Scientist: The target is a PTS EIIB type-3 domain-containing protein from Erysipelotrichaceae, possibly a single domain of it.

Target sequence: MIRIAISCGEGFSSGFLANRLEQEVKDHHLEDRASFIRIPYINLAARQNEVDIAMVMPHIEWKVRADKTQYRIPLYVIPFKVMIKPTVEDYIEDAEDILKLANGKGGRVRFPEEKRTADVTRLCSHRKWLAERSEKQ

The starting binder is an 80-residue helical minibinder: SMYERAARLFRELVKEVPKIKNLEEWDAYMAKNSHRFDDTVGIALSLAFPKLEEGASKEEMVEAGMEYLEKFFEEVRKMQ

Predicted structure:
Amino acid sequence: MIRIAISCGEGFSSGFLANRLEQEVKDHHLEDRASFIRIPYINLAARQNEVDIAMVMPHIEWKVRADKTQYRIPLYVIPFKVMIKPTVEDYIEDAEDILKLANGKGGRVRFPEEKRTADVTRLCSHRKWLAERSEKQ
Amino acid sequence: SMYERAARLFRELVKEVPKIKNLEEWDAYMAKNSHRFDDTVGIALSLAFPKLEEGASKEEMVEAGMEYLEKFFEEVRKMQ
Repeated sequence: MIRIAISCGEGFSSGFLANRLEQEVKDHHLEDRASFIRIPYINLAARQNEVDIAMVMPHIEWKVRADKTQYRIPLYVIPFKVMIKPTVEDYIEDAEDILKLANGKGGRVRFPEEKRTADVTRLCSHRKWLAERSEKQ
Repeated sequence: SMYERAARLFRELVKEVPKIKNLEEWDAYMAKNSHRFDDTVGIALSLAFPKLEEGASKEEMVEAGMEYLEKFFEEVRKMQ
């Protein structure tokens, strides 16, 4: 089971994604694969022991770039299009793959193809996106 | 409505945005102005920024962020 923080600002609208993902865990019977909790970014460092990975909402990427905290967990900035359509399974797949890339190290982790968060256009997990490209080449 | 207030604020902020040439200037803009808006408008602005960097017009910036705002509030309504 992977414990995942959805990390955002303090606004009310920022809880929408976390609520959707928690609902989908229940609806899809994935409680043994993952849990999602909302942790405001200002509290992430103090609460990082509660989770295995933090998935940070993209509009506060500037806070991540400015942050000098030595995190023990990996941080992944969620691409904008990933917030709208992808399912809870897509989020779990990305979390699994980011944890593997991190290899036990904390701090920000990127998929190699995702140089700029705003330029990422995939509508599914990175794993599925790679598989689709391989089939088309 | 919440959608109308968010859309109005977003359009107003785009009209005001200075020339921004790189991520460092964008980060400074966001740090200075983030108290003016919530996460929803913040996301719309963040989607508009790559358009500015590409030399797009203010109208193209508005189009990029408004696409998100429309989809977001559509999804919020479905959850209710």

What does its site look like?

Colleague: The target offers the aromatic side chains of Phe16, Trp62 and Phe80, a polar patch around Ser13, Ser14 and His59, and positive charges at Arg65 and Arg116. The binder meets them mainly with helices 2, 3 and 4. All the structures and outcomes here are computed, with no experimental confirmation.

Scientist: What happens with I43Y in helix 3 and E75Y in helix 4?

Colleague: The pair ranks worse than the start. Tyr43 keeps isoleucine's contacts with the target's His59, Phe80 and Met83 and adds Pro58, while Tyr75 settles against Phe16. Binder Tyr68 loses target Ile84, however, so the added aromatic packing may come at a cost.

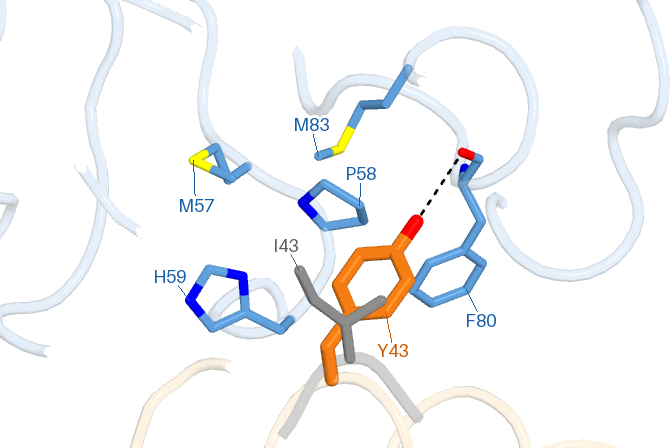
I43Y beside target His59, Phe80 and Met83, with the old side chain gray, the new one orange and target residues blue. Here and below, any dashes link polar atoms that lie close in one sampled model; the text follows the consensus of the predictions, so the two can differ.

Scientist: And D27Y, I43A, S46L and F73W?

Colleague: They are predicted to impair binding severely, and no reliable pose emerges. In helix 2, Asp27 loses the charge that pairs with target Arg65. In helix 3, the side chains facing target His59 and Phe80 change size. Any of these could matter.

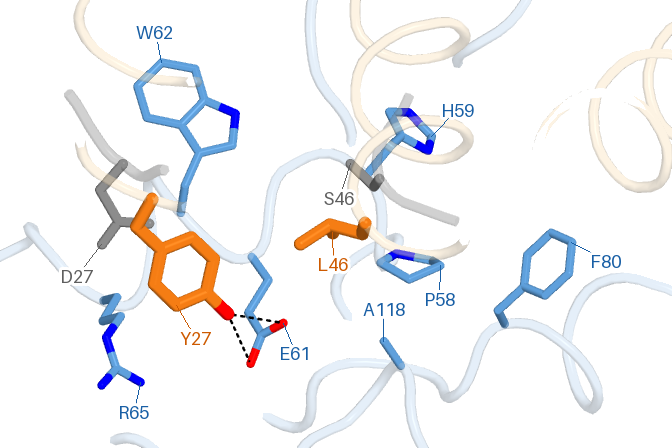
D27Y and S46L with target His59, Trp62, Arg65 and Phe80.

Scientist: How about A31L, P50I, E53M and F72Y?

Colleague: That variant ranks far worse, with its placement uncertain. Leucine may crowd target Trp62 where the small Ala31 fits, and methionine cannot reproduce Glu53's salt bridge to target Arg116.

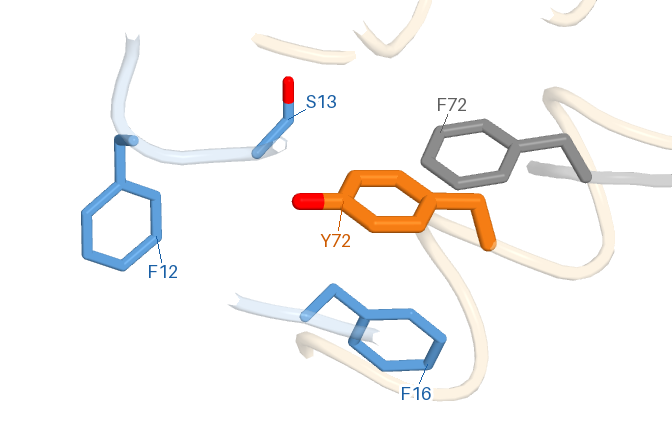
F72Y near target Phe12, Ser13 and Phe16.

Scientist: What do F72M and E75K do in helix 4?

Colleague: They are predicted to diminish binding. The Phe72 ring touches the target's Ser13 and Phe16, whereas methionine keeps only Phe16. Lys75 gains a hydrogen bond to the backbone of target Ile84, but packing on Ile84 and Met83 is lost, perhaps outweighing it.

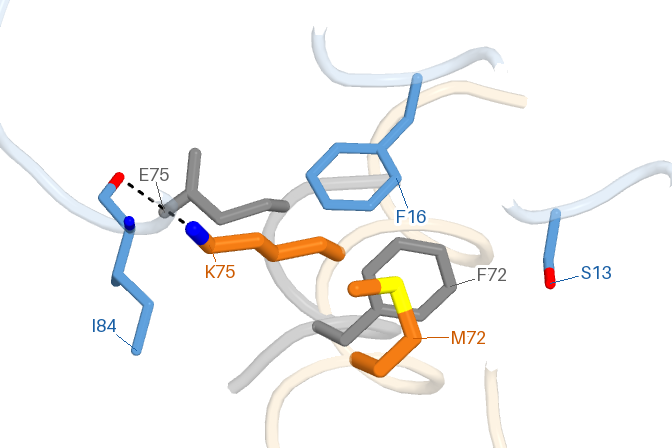
F72M and E75K with target Ser13, Phe16 and Ile84.

Scientist: Suppose we take W26Q, S34V, I43L and E75M.

Colleague: The result ranks much worse and has no dependable pose. Of the replaced residues, only Ile43 packs firmly on the target. Leucine's different branching may fit poorly there, or losing Trp26 may unsettle helix 2.

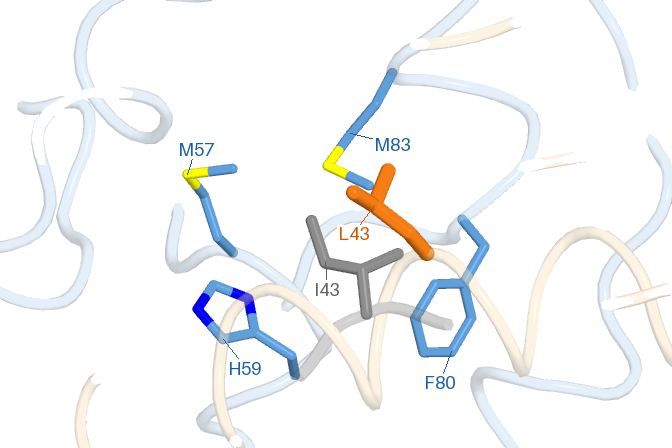
I43L, laid onto the earlier pose, with target His59, Phe80 and Met83.

Scientist: What about L23I, Y29W, G42D and V76Y?

Colleague: Together they rank worse. Ile23 still lies against target Arg65, Asp42 reaches target His59, and Trp29 makes no lasting contact. In helix 4, position 76 switches from the target's Phe16 to Phe12, and Tyr68 again leaves target Ile84. No single cause stands out.

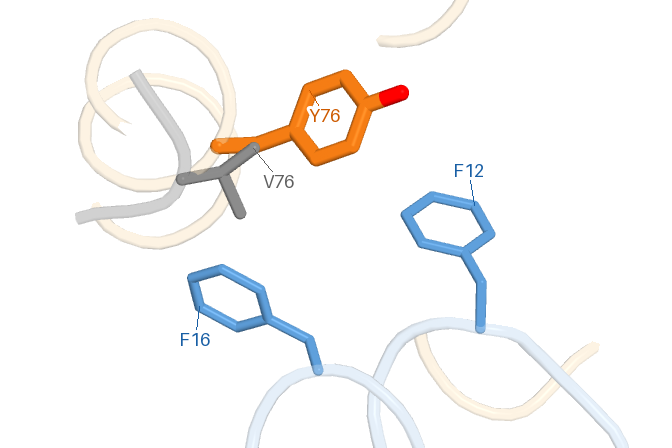
V76Y with target Phe12 and Phe16.

Scientist: How do M30A, D39T, E53R and Y68R fare?

Colleague: They are predicted to diminish binding greatly, leaving the pose unresolved. Alanine gives up methionine's reach toward target Trp62, threonine replaces the aspartate that hydrogen-bonds to the target's Ser14 and His59, and Arg53 could repel target Arg116.

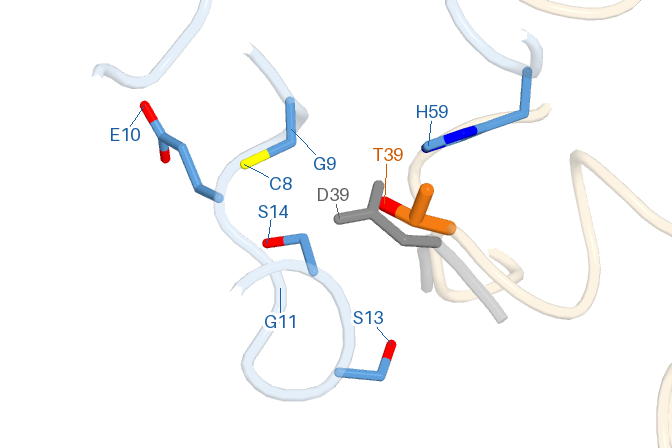
D39T, laid onto the earlier pose, with target Gly9, Ser14 and His59.

Scientist: And M30R, T40L, S46Y and F72H?

Colleague: This set ranks far worse, without a credible pose. Nonpolar residues against the target's Trp62 and Phe16 turn polar, Thr40 loses its hydroxyl near target Ser13, and a bulky ring replaces Ser46 beside target Phe80. Their effects cannot be separated.

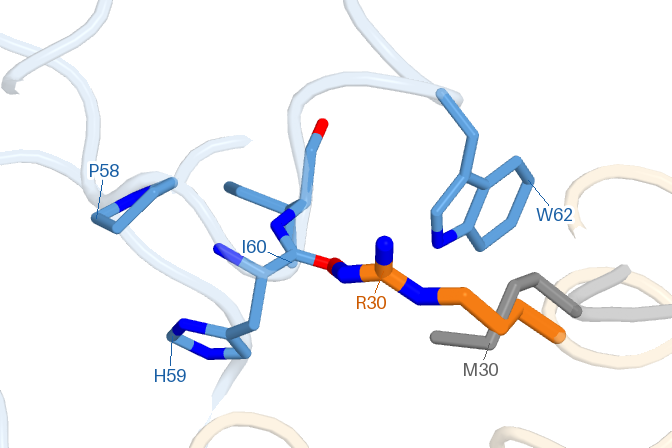
M30R near target His59, Ile60 and Trp62.

Scientist: What comes of D27E with F72R?

Colleague: The pair is predicted to impair binding sharply, and the binder's position is unclear. Glutamate keeps the charge facing target Arg65 but is longer, while arginine puts a charge where a ring met target Phe16. The latter seems more disruptive, though that is an inference.

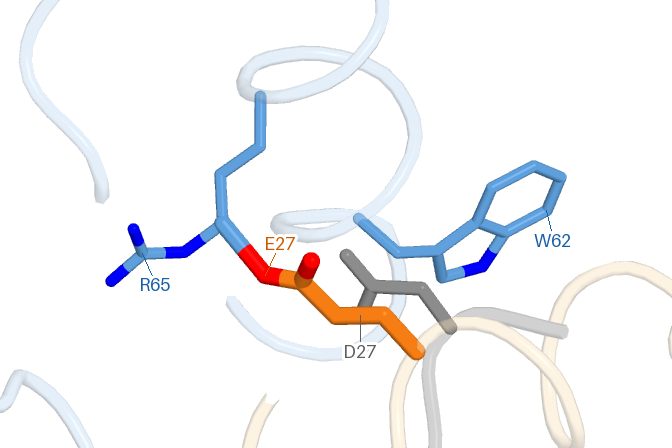
D27E beside target Trp62 and Arg65.

Scientist: What about D39K and G42A in helix 3?

Colleague: They rank much worse, with no trustworthy pose. Lysine reverses Asp39's charge and cannot accept hydrogen bonds from the target's Ser14 or His59. Alanine also adds a methyl group near that histidine.

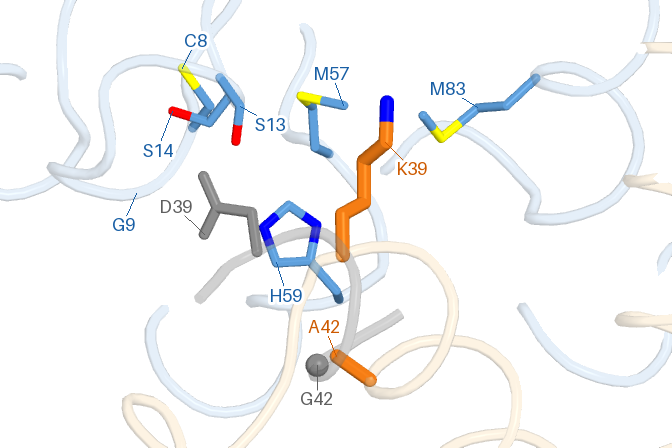
D39K and G42A with target Ser14, Met57 and His59.

Scientist: How does the combination L23E, P50M, K58E and V76Y do?

Colleague: It is predicted to boost binding and becomes the current lead. In helix 2, Glu23 adds salt bridges to the target's Arg65 and Arg116, despite the like charge of nearby Glu61. In helix 3, Met50 packs on target Phe80, and Asp39 gains hydrogen bonds to the backbone of target Gly9 and Glu10. Tyr76 meets target Phe12, while Glu58 has no stable contact. The gains apparently outweigh lost packing by binder Ile43 and Tyr68. V76Y also appears in a trial that ranks worse, so its own contribution is unclear.

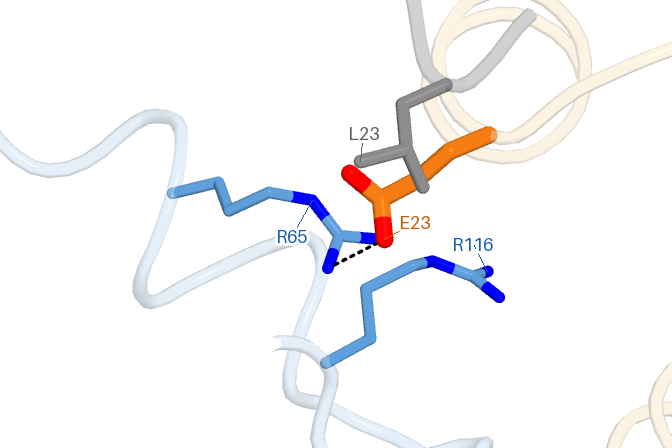
L23E with target Arg65 and Arg116.

Scientist: On that lead, what do P18R and T40L do?

Colleague: They rank better and are carried forward. Thr40 by now only grazes the target, whereas Leu40 forms a backbone hydrogen bond with target Ser13. Met50 also reaches target Ala118, and Glu23 no longer sits close to target Glu61. Arg18, in helix 1, has no steady contact, so a small shift in seating may be responsible.

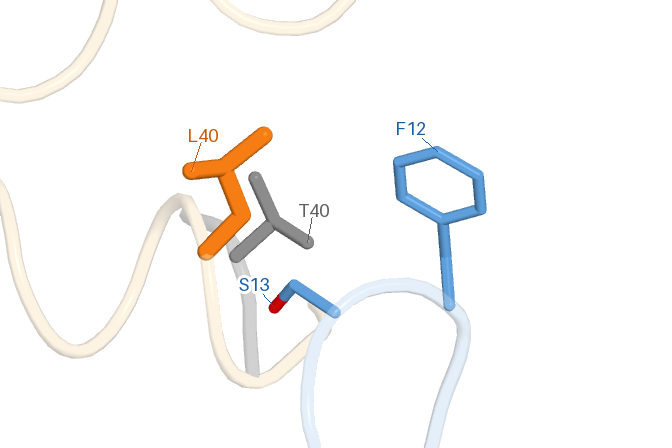
T40L beside target Phe12 and Ser13.

Scientist: And R5E, F10L, I20V and F49Y?

Colleague: These are predicted to improve binding, giving a new current lead. They lie in helix 1, a loop and helix 3, and none touches the target consistently before or after. The contacts do not explain the gain.

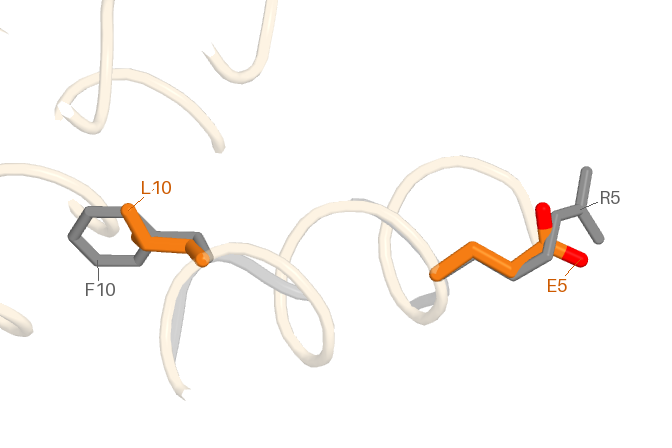
R5E and F10L, with no target residue close enough to be drawn.

Scientist: What happens with D27H, I43S, K71R and Y76F?

Colleague: They rank far worse than the current lead. His27 still lies against the target's Trp62 and Arg65 but forms no salt bridge, and the small Ser43 merely brushes target His59. Phe76 keeps target Phe12 and Arg71 hydrogen-bonds to the backbone of target Ile84, yet Met79 leaves target Phe16. Lost charge pairing and packing are plausible causes.

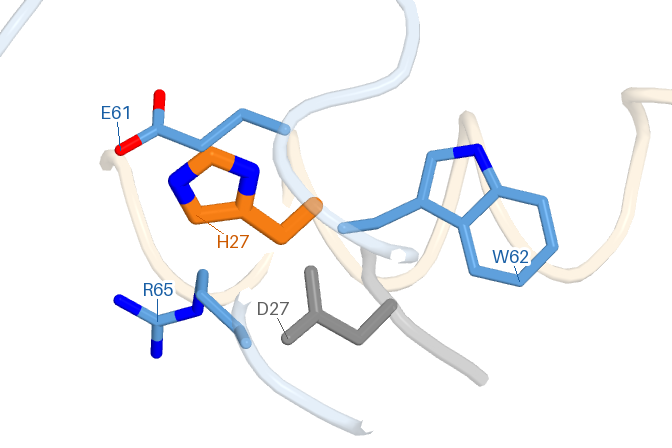
D27H with target Glu61, Trp62 and Arg65.

Scientist: What about D39N, I43E, E53R and M79L?

Colleague: They are predicted to diminish binding heavily, and the pose moves. Asn39 only skims target Ser13, with Asp39's hydrogen bonds gone. Positions 43, 53 and 79 lose the target's His59, Arg116 and Phe16, respectively. Charging a nonpolar contact and reversing a salt bridge could both contribute.

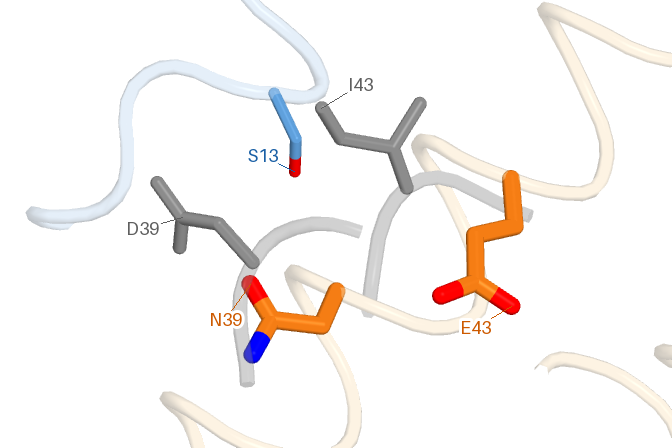
D39N and I43E near target Ser13, with the old binder laid onto the new pose.

Scientist: And S34M with D39N?

Colleague: That pair ranks much worse. Asn39 retains the hydrogen bonds to the target's Gly9, Glu10 and His59, and Met34 in helix 2 keeps Trp62 while adding Lys63. The contacts show no obvious loss. Aspartate's charge may matter, or methionine may be too large.

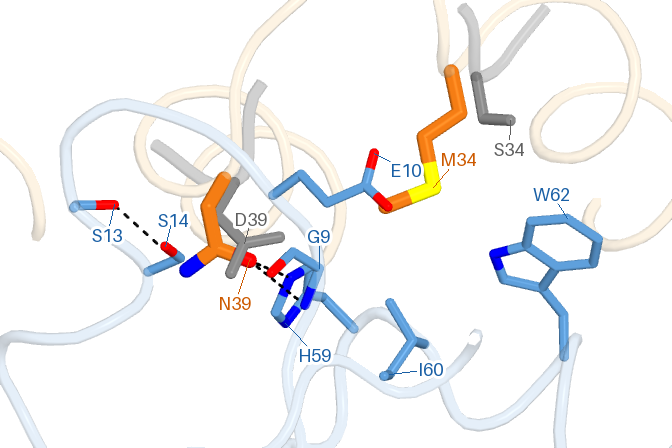
D39N and S34M with target Gly9, Glu10, His59 and Trp62.

Scientist: How do E23L, G42A, M50P and Y76V turn out?

Colleague: They are predicted to impair binding greatly. Three restore starting residues, removing the salt bridge to target Arg65 and their packing on target Phe80 and Phe12. Ala42 gains contact with target His59. This supports Glu23, Met50 and Tyr76 as a group, although G42A may share the blame.

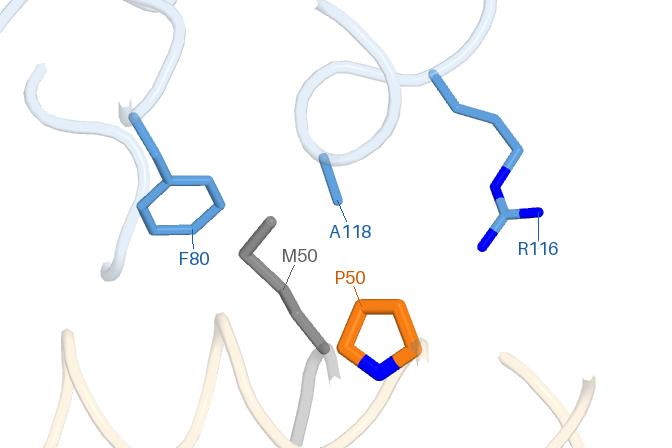
M50P with target Phe80, Arg116 and Ala118.

Scientist: Which design is best overall?

Colleague: The one carrying R5E, F10L, P18R, I20V, L23E, T40L, F49Y, P50M, K58E and V76Y. It ranks far better than the start, and its interface is predicted with confidence.

Final sequence: SMYEEAARLLRELVKEVRKVKNEEEWDAYMAKNSHRFDDLVGIALSLAYMKLEEGASEEEMVEAGMEYLEKFFEEYRKMQ

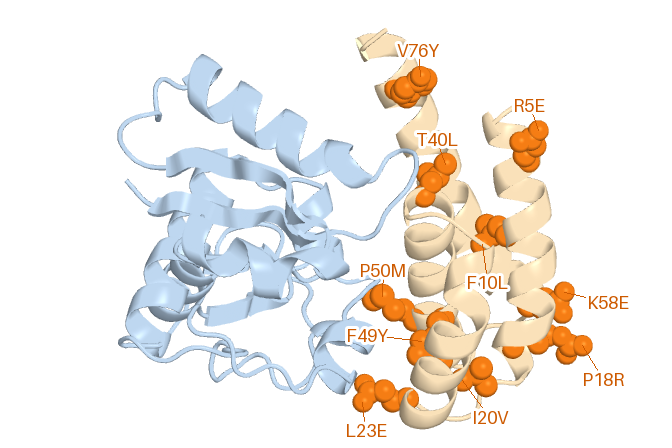
The final complex, with the target pale blue, the binder pale orange and side chains that differ from the start as orange spheres.

Scientist: So what does this target want from a binder?

Colleague: The predictions favor acidic side chains facing its arginines: Glu23 and Asp27 for Arg65, and Glu53 for Arg116. They also favor Asp39 against the target's Gly9 and Glu10 backbone and His59, since every variant replacing it ranks far worse.

Around these, they favor closely fitted, mostly nonpolar packing. Binder Met30, Ala31 and Ser34 cover target Trp62. Ile43 and Ser46 meet target His59, while Leu47 and Met50 cover target Phe80. Aromatic Phe72 and Tyr76, with Met79, serve the target's Phe12 and Phe16.

The models argue against removing or reversing those negative charges, replacing Ile43 or Phe72, and assuming that extra bulk helps. Because every trial combines mutations, each single preference remains an inference.